# Reading a minibinder's interface with a STAS domain-containing protein

The target is a STAS domain-containing protein from Hamadaea, and the binder is a 92-residue minibinder.

Target sequence: MTPSDFEAWSVAGPDGEVTVFLRGELDLSAGGRARQALLGAITRGGGHLIVDVSNLAFIDATGVRDLMTAQLAAEAAGQPMRVIGAQGIVATVLRLLQFVDDADASSVPPQPPARRRGSS

Starting binder, the first reference: SVSFRFRRLGDNKARAELKYRNYSLKAIASLDKDSVVVDYEVIKNGETETGRQTFPTSEFSPNLSRSKIFLNAILVVVLAPFRPNIRELFFQ

In silico complex, binder last:
């Protein structure tokens, strides 16, 4: 896998919960894949939206806009959105944007499941 | 209506400038051994403030390019003065 590969995938949970995993560098080169995965989870789920960013190495203004767009859509659908697993500089950025709490990165989360895509 | 410019100044430095309404920011990010140091100047309503923020290199993924290291450090510096109206930067 090359250093520039960005991946987004989702896993359905109980009660309409969906977890979307974001891996790599979230910028313009992600081609809207984060936005697509997040909005698809909102359309599909009906329950809580969990965004796991534990393997996210970088986020720029484009990526922030994707997360904010998803947050607004989740709010409009009446679905709470939580961001979990942020580390390092990404955690600092996301705390300033009020996506995560201050103590979020005190432990290393388990590795996420292997990459999975929604079936078409 | 947001103007943002970023330019590398060799292997270990970059500069950025942001302008938005009555706010402008200039920043120099430098890599210094184990730290990324951002020196910045904020001008708001005619008043100038300067500051420095330091990030240990351990806060960045080891595979991240230097340009992206500098960009994320600068992003933190840019966002801090806009609390609580931080979202205006992204949707104006």
């Amino acid at each position: 896998m090359t250093p520039s590969d960005f991946e987004a995938w989702s896993v359905a949970g109980p009660d309409g919960e969906v977890t979307v995993f974001l891996r790599g560098e979230l910028d313009l080169s992600a081609g809207g894949r984060a936005r697509q995965a997040l909005l698809g989870a909102i359309t599909r789920g009906g329950g809580h939206l969990i965004v796991d960013v534990s393997n996210l190495a970088f986020i720029d203004a484009t990526g922030v806009r994707d997360l904010m767009t998803a947050q607004l859509a989740a709010e409009a659908a009446g679905q709470p959105m939580r961001v979990i697993g942020a580390q390092g500089i990404v955690a600092t950025v996301l705390r300033l944007l009020q996506f995560v709490d201050d103590a979020d990165a005190s432990s290393v989360p388990p590795q996420p499941p292997a990459r999975r895509r929604g079936s078409s | 209506s947001v103007s943002f410019r970023f330019r590398r100044l060799g292997d270990n430095k970059a500069r950025a400038e942001l302008k938005y309404r009555n706010y402008s920011l200039k920043a120099i990010a430098s890599l210094d051994k184990d730290s990324v140091v951002v020196d910045y100047e904020v001008i708001k309503n005619g008043e100038t403030e300067t500051g420095r923020q330091t990030f240990p290199t351990s806060e960045f993924s080891p595979n991240l390019s230097r340009s992206k290291i500098f960009l994320n450090a600068i992003l933190v510096v840019v966002l801090a003065p806009f609390r609580p109206n931080i979202r205006e930067l992204f949707f104006q």

Every structure and every outcome below is computed, from predicted complexes judged at the binding interface; nothing here has been measured.

## Helix 2 and the end of helix 1

Does Ile86→Leu + Phe90→Asn, both on the binder's helix 2, weaken or strengthen binding to the target?

Result: Weakens, by a wide predicted margin, so the reference stays as it was. In the reference, Ile86 sits against the target's Leu96 and Leu97, while Phe90 covers Ala61, Val64 and Met68. The variant's predicted placement is too uncertain to give new contacts. Asn is small and polar, a likely poor substitute for Phe on a greasy surface, but the pair doesn't show how much each mutation contributes.

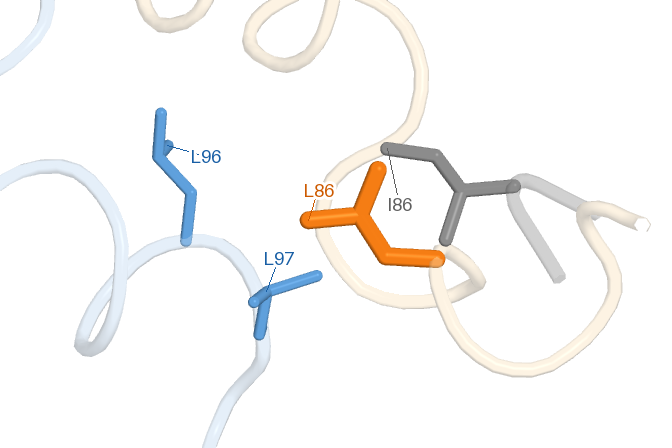
Close-up of Ile86→Leu, with the old side chain in gray, the new one in orange, and the target's Leu96 and Leu97 in blue. These views use one predicted model apiece and draw its polar contacts as dashes; the text counts only contacts that most of the models share.

Would the Leu79→Asn variant, changed near the end of helix 1, bind the target weaker than the reference, or stronger?

Result: Weaker, most likely, and by a lot. Leu79 rests on the target's Leu97; Asn79 touches Leu96 instead. The neighbors rearrange too: Arg87 gains a hydrogen bond to the backbone of Leu97 and Phe90 reaches that same leucine, but Ile86 lets go of Leu96. The new contacts don't rescue the prediction, probably because a polar side chain now faces a hydrophobic patch.

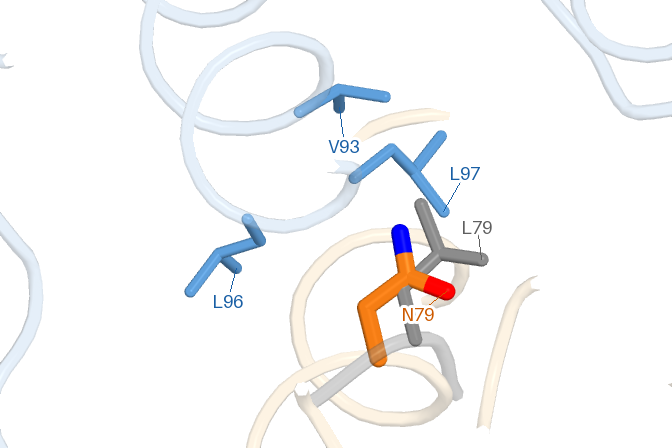
Close-up of Leu79→Asn, the old binder laid onto the new pose, with the target's Val93, Leu96 and Leu97.

## Strand 5 and the loop after it

True or false: the Glu47→Lys variant, changed on strand 5, would outperform the reference in binding the target.

Result: False, the two are predicted to tie, and the reference is kept. Neither Glu47 nor Lys47 has a steady contact with the target. Even a full reversal of charge seems to matter little here, presumably because the side chain is not part of the interface.

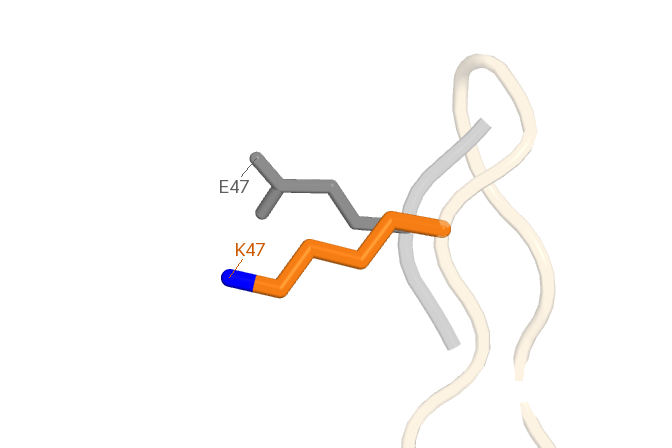
Close-up of Glu47→Lys, where no target residue is close enough to be drawn.

Does Leu64→Ala, in the loop leading into helix 1, weaken or strengthen binding to the target?

Result: Weakens, with a large predicted loss. Leu64 lies against the target's Glu25 and Phe58, and Ala64 holds on to neither. The damage spreads: Ser61 loses Ala57, and Leu71 loses Phe58. Ala is probably just too short to fill the space Leu occupied.

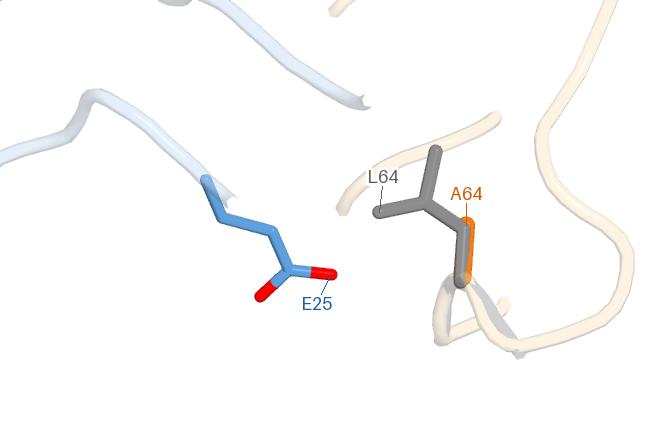
Close-up of Leu64→Ala, the old binder laid onto the new pose, with the target's Glu25.

## The middle of helix 1 and its surroundings

Would the Leu75→Phe + Arg87→Lys variant, with one mutation on helix 1 and one on helix 2, bind the target weaker than the reference, or stronger?

Result: Stronger, most likely, and this variant becomes the new reference. Leu75 touches the target's Asp60 and Val93; Phe75 keeps both and adds Ala61 and Val64. Lys87 retains what Arg87 had, contact with Met68 and a hydrogen bond to Gln71. Phe90 also picks up Leu97. The larger Phe plausibly helps by covering more hydrophobic surface, though the two mutations were not tested apart.

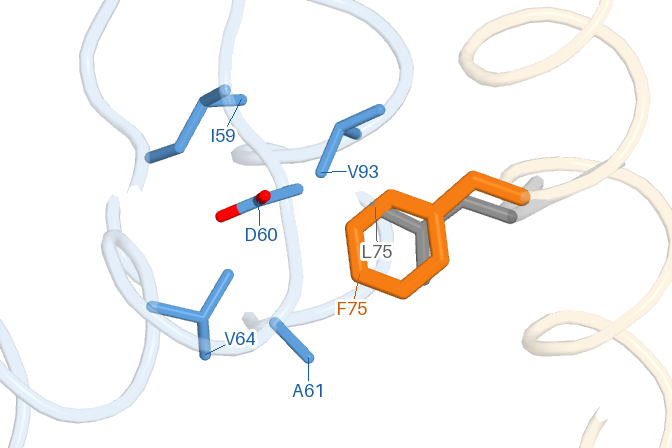
Close-up of Leu75→Phe, with the target's Ile59, Asp60, Ala61, Val64 and Val93.

True or false: the Glu59→Asp + Ala73→Lys variant, changed in the loop before helix 1 and on the helix itself, would outperform the reference in binding the target.

Result: False, it is predicted to underperform badly. In the reference, Glu59 lies on the target's Gly88 and shares a backbone-to-backbone hydrogen bond with Ile89, while Ala73 only grazes Ile89. No reliable placement emerges for the variant. Asp is shorter than Glu, and Lys brings bulk and charge to a spot held by a tiny side chain; either could be at fault.

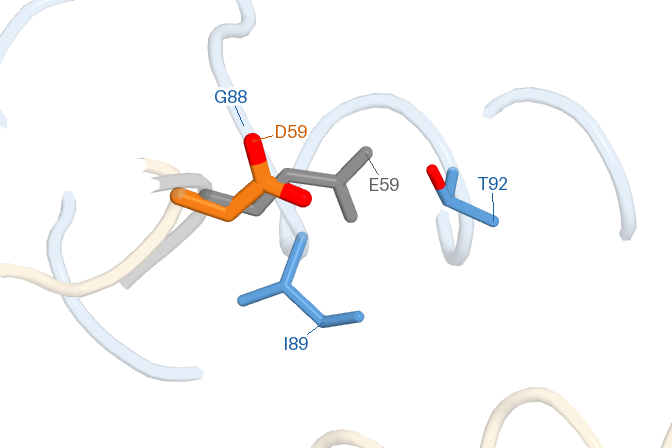
Close-up of Glu59→Asp, the variant laid onto the earlier design's pose, with the target's Gly88, Ile89 and Thr92.

Does Glu59→Gln, in that same loop, weaken or strengthen binding to the target?

Result: Neither; the prediction holds steady, and the reference remains. Gln59 keeps both the contact with Gly88 and the backbone hydrogen bond with Ile89, although Ser61 loses Ala57. Gln is about as long as Glu but uncharged, so the negative charge appears dispensable.

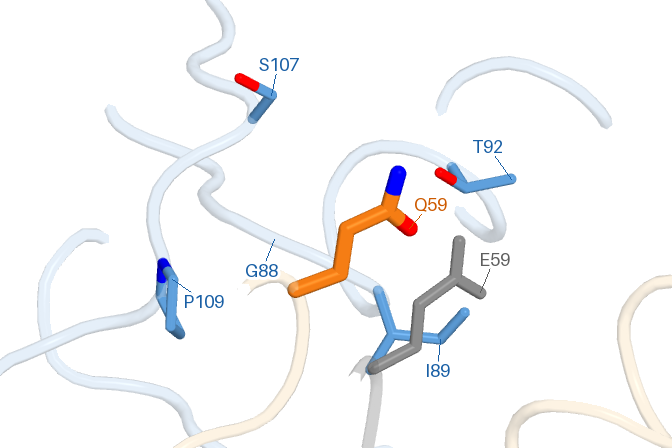
Close-up of Glu59→Gln, with the target's Gly88, Ile89, Thr92, Ser107 and Pro109.

Would the Leu79→Phe variant, changed near the end of helix 1, bind the target weaker than the reference, or stronger?

Result: Weaker, most likely, by a wide margin. Leu79 has the target's Leu97 to rest on, whereas Phe79 makes only a marginal approach to Leu96. Nearby, Val76 loses both Ile89 and Leu96. Phe is hydrophobic, so polarity can't be the complaint this time; its extra bulk may simply not fit.

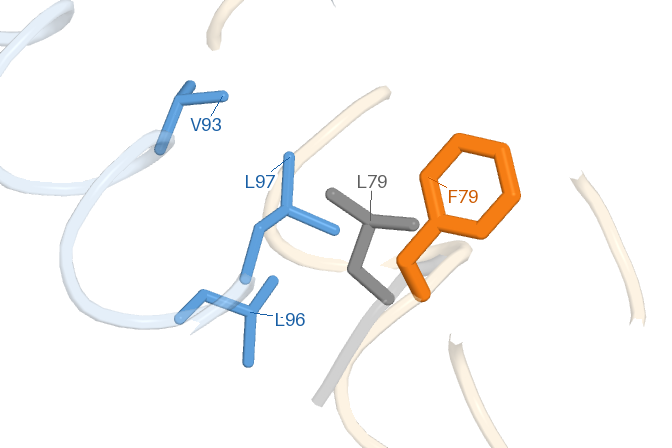
Close-up of Leu79→Phe, with the target's Val93, Leu96 and Leu97.

## Helix 2's aromatic, the loop and helix 1

True or false: the Phe90→Leu variant, changed on helix 2, would outperform the reference in binding the target.

Result: False, it is predicted to underperform, clearly though not drastically. Phe90 spans the target's Ala61, Val64, Arg65, Met68 and Leu97. Leu90 keeps Ala61, Val64 and Met68, along with the hydrogen bond from its own backbone to Arg65, but drops the side-chain packing on Arg65 and Leu97. Leu79 gains Leu96, while Ile86 loses it and Lys87 gives up its bond to Gln71. The smaller side chain likely covers too little.

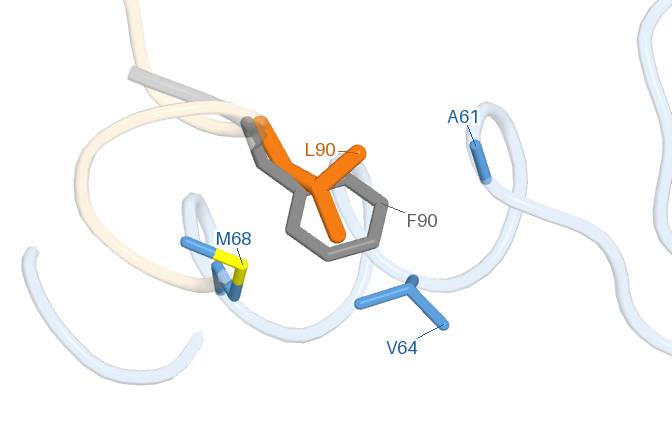
Close-up of Phe90→Leu, the old binder laid onto the new pose, with the target's Ala61, Val64 and Met68.

Does Glu59→Asp + Phe75→Val, in the loop and on helix 1, weaken or strengthen binding to the target?

Result: Weakens, heavily, according to the prediction. Asp59 keeps the backbone hydrogen bond with the target's Ile89 but leaves Gly88. Val75 retains only Val93, losing Asp60, Ala61 and Val64. The binder also shifts, with Leu79 gaining Leu96 and Leu71 losing Phe58. Val's smaller size fits the lost contacts at position 75, but the pairing leaves the blame shared.

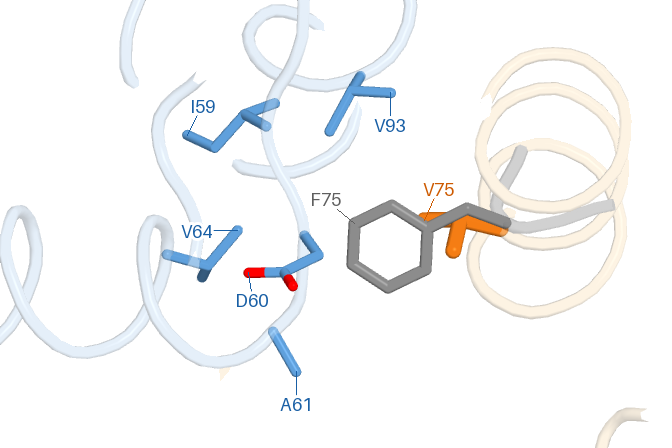
Close-up of Phe75→Val, with the target's Ile59, Asp60, Ala61, Val64 and Val93.

Would the Glu59→Val + Leu64→Met variant, with both mutations in the loop before helix 1, bind the target weaker than the reference, or stronger?

Result: Weaker, most likely, and far so. The reference has Glu59 on the target's Gly88 and Leu64 on Glu25 and Phe58. With no trustworthy placement for the variant, its contacts can't be compared. Val is shorter than Glu and can't offer its polar end, while Met is a milder, still hydrophobic change from Leu; which one matters more is unresolved.

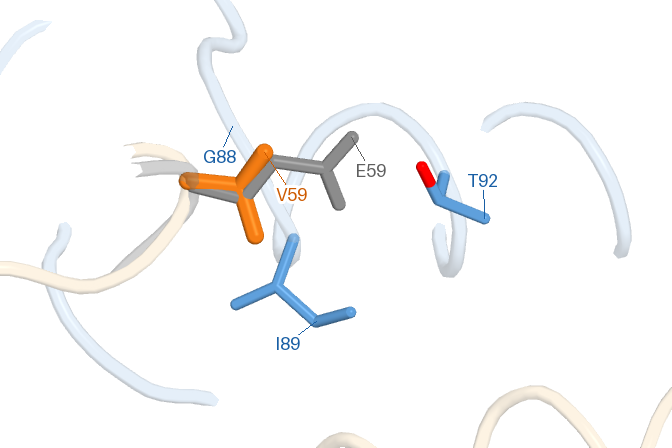
Close-up of Glu59→Val, the variant laid onto the earlier design's pose, with the target's Gly88, Ile89 and Thr92.

True or false: the Asn72→Gln variant, changed in the middle of helix 1, would outperform the reference in binding the target.

Result: True, it is predicted to outperform it, and Gln72 is carried forward in the new reference. Curiously, Gln72 repeats Asn72's contacts: it touches the target's Phe58 and Ile89 and hydrogen-bonds to the backbone of Ile59. Elsewhere Leu64 gains Ala57 and Val76 loses Leu96. These small exchanges don't clearly explain the improvement.

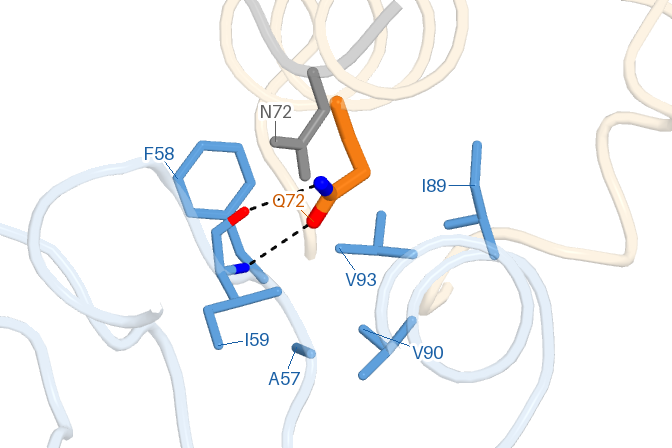
Close-up of Asn72→Gln, with the target's Ala57, Phe58, Ile59, Ile89, Val90 and Val93.

## Both helices, the strand and the loop

Does Lys68→Ile + Phe91→Tyr, at the start of helix 1 and just after helix 2, weaken or strengthen binding to the target?

Result: Weakens, by a plain predicted margin. Lys68 forms salt bridges with the target's Glu25 and Asp27 and lies on Phe58; Ile68 keeps only Phe58. Tyr91 holds Met68 but loses Leu72, and Lys87 gains Leu97. Losing a positive charge opposite two acidic residues is a likely cost, though Tyr91 may share the blame.

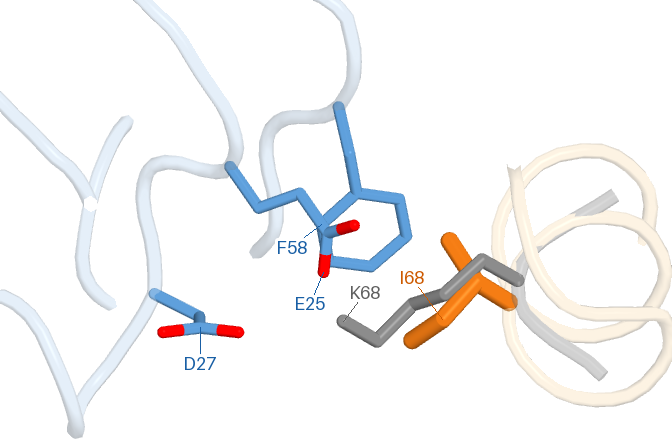
Close-up of Lys68→Ile, with the target's Glu25, Asp27 and Phe58.

Would the Gln72→Ile + Lys87→Ile variant, changed on helix 1 and helix 2, bind the target weaker than the reference, or stronger?

Result: Weaker, most likely, by a wide margin. Gln72 supplies a hydrogen bond to the backbone of the target's Ile59, and Lys87 supplies one to Gln71. Ile's side chain can form neither. The variant has no dependable predicted placement, so how the loss divides between the two positions stays open.

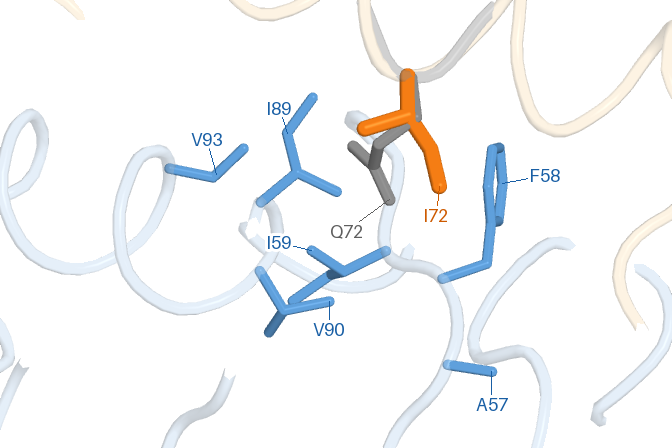
Close-up of Gln72→Ile, the variant laid onto the earlier design's pose, with the target's Ala57, Phe58, Ile59, Ile89, Val90 and Val93.

True or false: the Thr48→Lys variant, changed on strand 5, would outperform the reference in binding the target.

Result: False, the two come out level in the prediction, and the reference stays. Neither Thr48 nor Lys48 steadily touches the target. The binder's predicted pose does shift, but the contacts offer no reason for that.

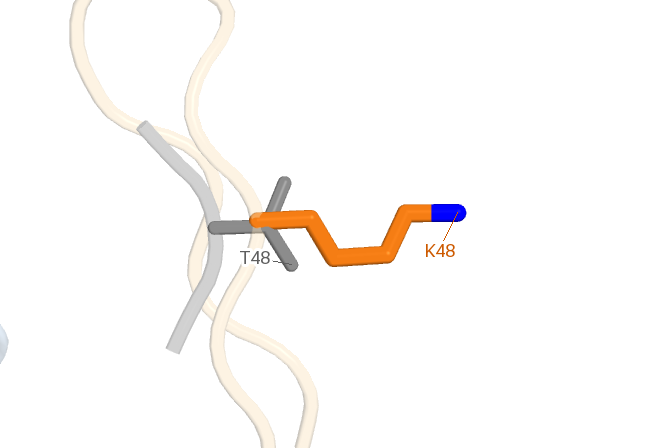
Close-up of Thr48→Lys, the old binder laid onto the new pose, where no target residue is close enough to be drawn.

Does Glu59→Gln, now tried alongside Gln72, weaken or strengthen binding to the target?

Result: Neither; it's another predicted tie. Both side chains come with the backbone hydrogen bond to the target's Ile89, and Gln59 also touches Gly88, which Glu59 no longer does in this reference. That extra contact brings no visible gain, and the charge again looks unimportant.

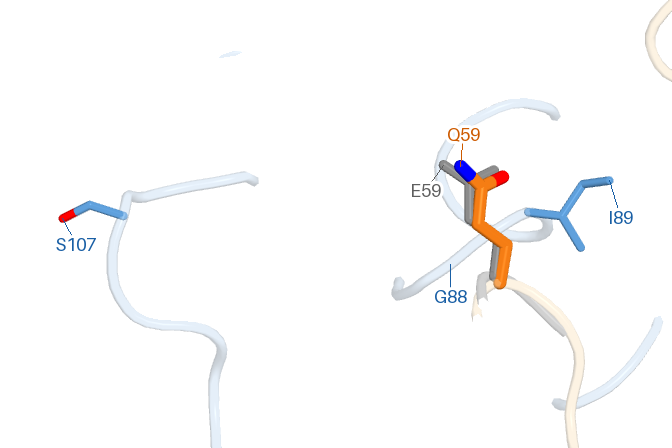
Close-up of Glu59→Gln in the later reference, with the target's Gly88, Ile89 and Ser107.

Would the Lys68→Met variant, changed at the start of helix 1, bind the target weaker than the reference, or stronger?

Result: Weaker, most likely, and by a large margin. This is a single mutation, so the loss belongs to position 68. Met is long and flexible like Lys but carries no charge, so it can't form salt bridges with the target's Glu25 and Asp27. That is the probable reason, although the variant's own placement is too uncertain to inspect.

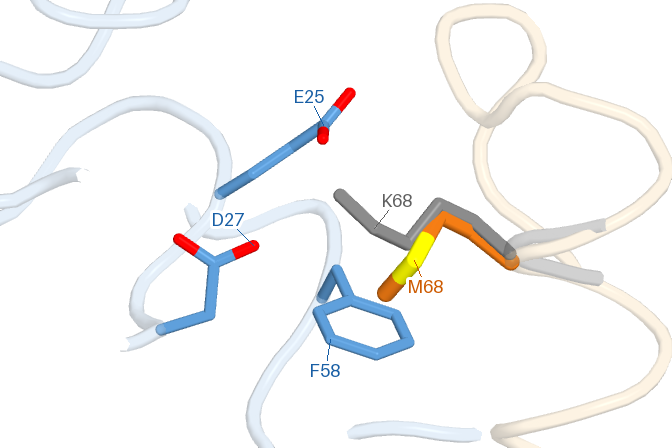
Close-up of Lys68→Met, the variant laid onto the earlier design's pose, with the target's Glu25, Asp27 and Phe58.

True or false: the Gln72→Asn + Phe90→Tyr variant, changed on helix 1 and helix 2, would outperform the reference in binding the target.

Result: False, it is predicted to fall far short. Asn72 reproduces Gln72's contacts, but Tyr90 loses nearly everything Phe90 held, coming only marginally near the target's Arg65. As the binder shifts, Leu79 gains Val93 and Leu96, Phe91 gains Arg65, and Ile86 loses Leu96. Tyr's added hydroxyl may be unwelcome on this hydrophobic surface, but the pair can't prove it.

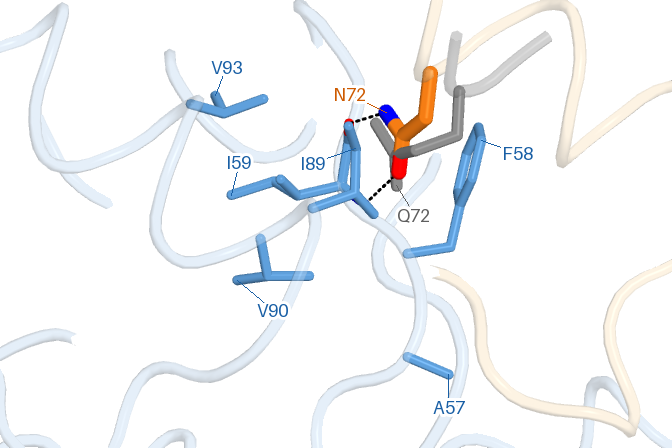
Close-up of Gln72→Asn, with the target's Ala57, Phe58, Ile59, Ile89, Val90 and Val93.

Does Leu64→Trp + Arg83→Ile, in the loops on either side of helix 1, weaken or strengthen binding to the target?

Result: Weakens, by a large predicted margin. The reference's Leu64 touches the target's Glu25 and Ala57, and its Arg83 lies on Leu96. The variant yields no placement firm enough to interpret. Trp is much bulkier than Leu and may not fit, while Ile removes Arg's charge; their shares can't be separated.

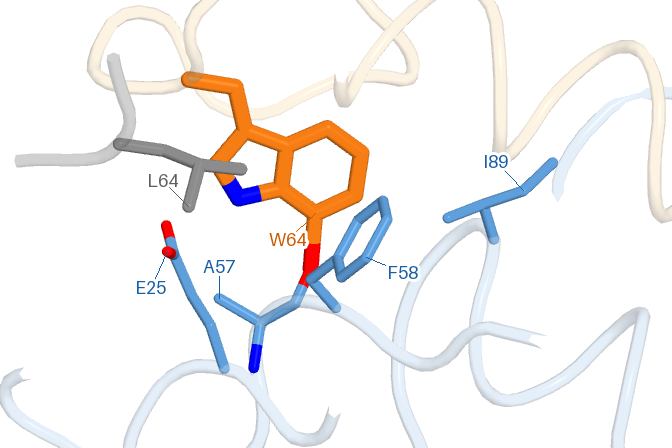
Close-up of Leu64→Trp, with the target's Glu25, Ala57, Phe58 and Ile89.

## The final design and what this target wants

The overall best is the reference carrying Leu75→Phe, Arg87→Lys and Asn72→Gln, predicted to be far better than the starting design.

Final binder: SVSFRFRRLGDNKARAELKYRNYSLKAIASLDKDSVVVDYEVIKNGETETGRQTFPTSEFSPNLSRSKIFLQAIFVVVLAPFRPNIKELFFQ

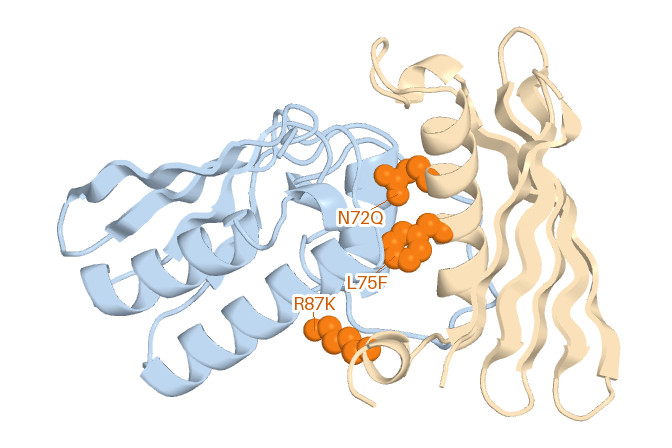
The whole final complex, with the target in pale blue, the binder in pale orange, and the side chains that differ from the start as orange spheres.

The predictions favor a binder whose helix 1 lays a hydrophobic face on the target, with polar contacts placed among it. Leu79 suits its spot best of the three residues tried: polar Asn and bulkier Phe both lose heavily. Position 75 seems to want a large hydrophobic side chain, with Phe ahead of Leu and Val, though always in paired tests. On helix 2, Phe90 is worth keeping: Leu alone costs binding, and Asn and Tyr appear only in losing pairs.

At position 68, keep a positive charge facing the target's Glu25 and Asp27. At 72, a side chain that can hydrogen-bond to the backbone of Ile59 looks useful, with Gln preferred to Asn for reasons the contacts don't reveal. Lys87 serves well beside Met68 and Gln71.

In the loop before helix 1, Leu64 should not shrink to Ala; Met and Trp are doubtful, having failed only in company. Position 59 accepts Glu or Gln, while Asp and Val are suspect for the same reason. Positions 47 and 48 on strand 5 lie outside the interface, and the mutations tried there neither help nor hurt.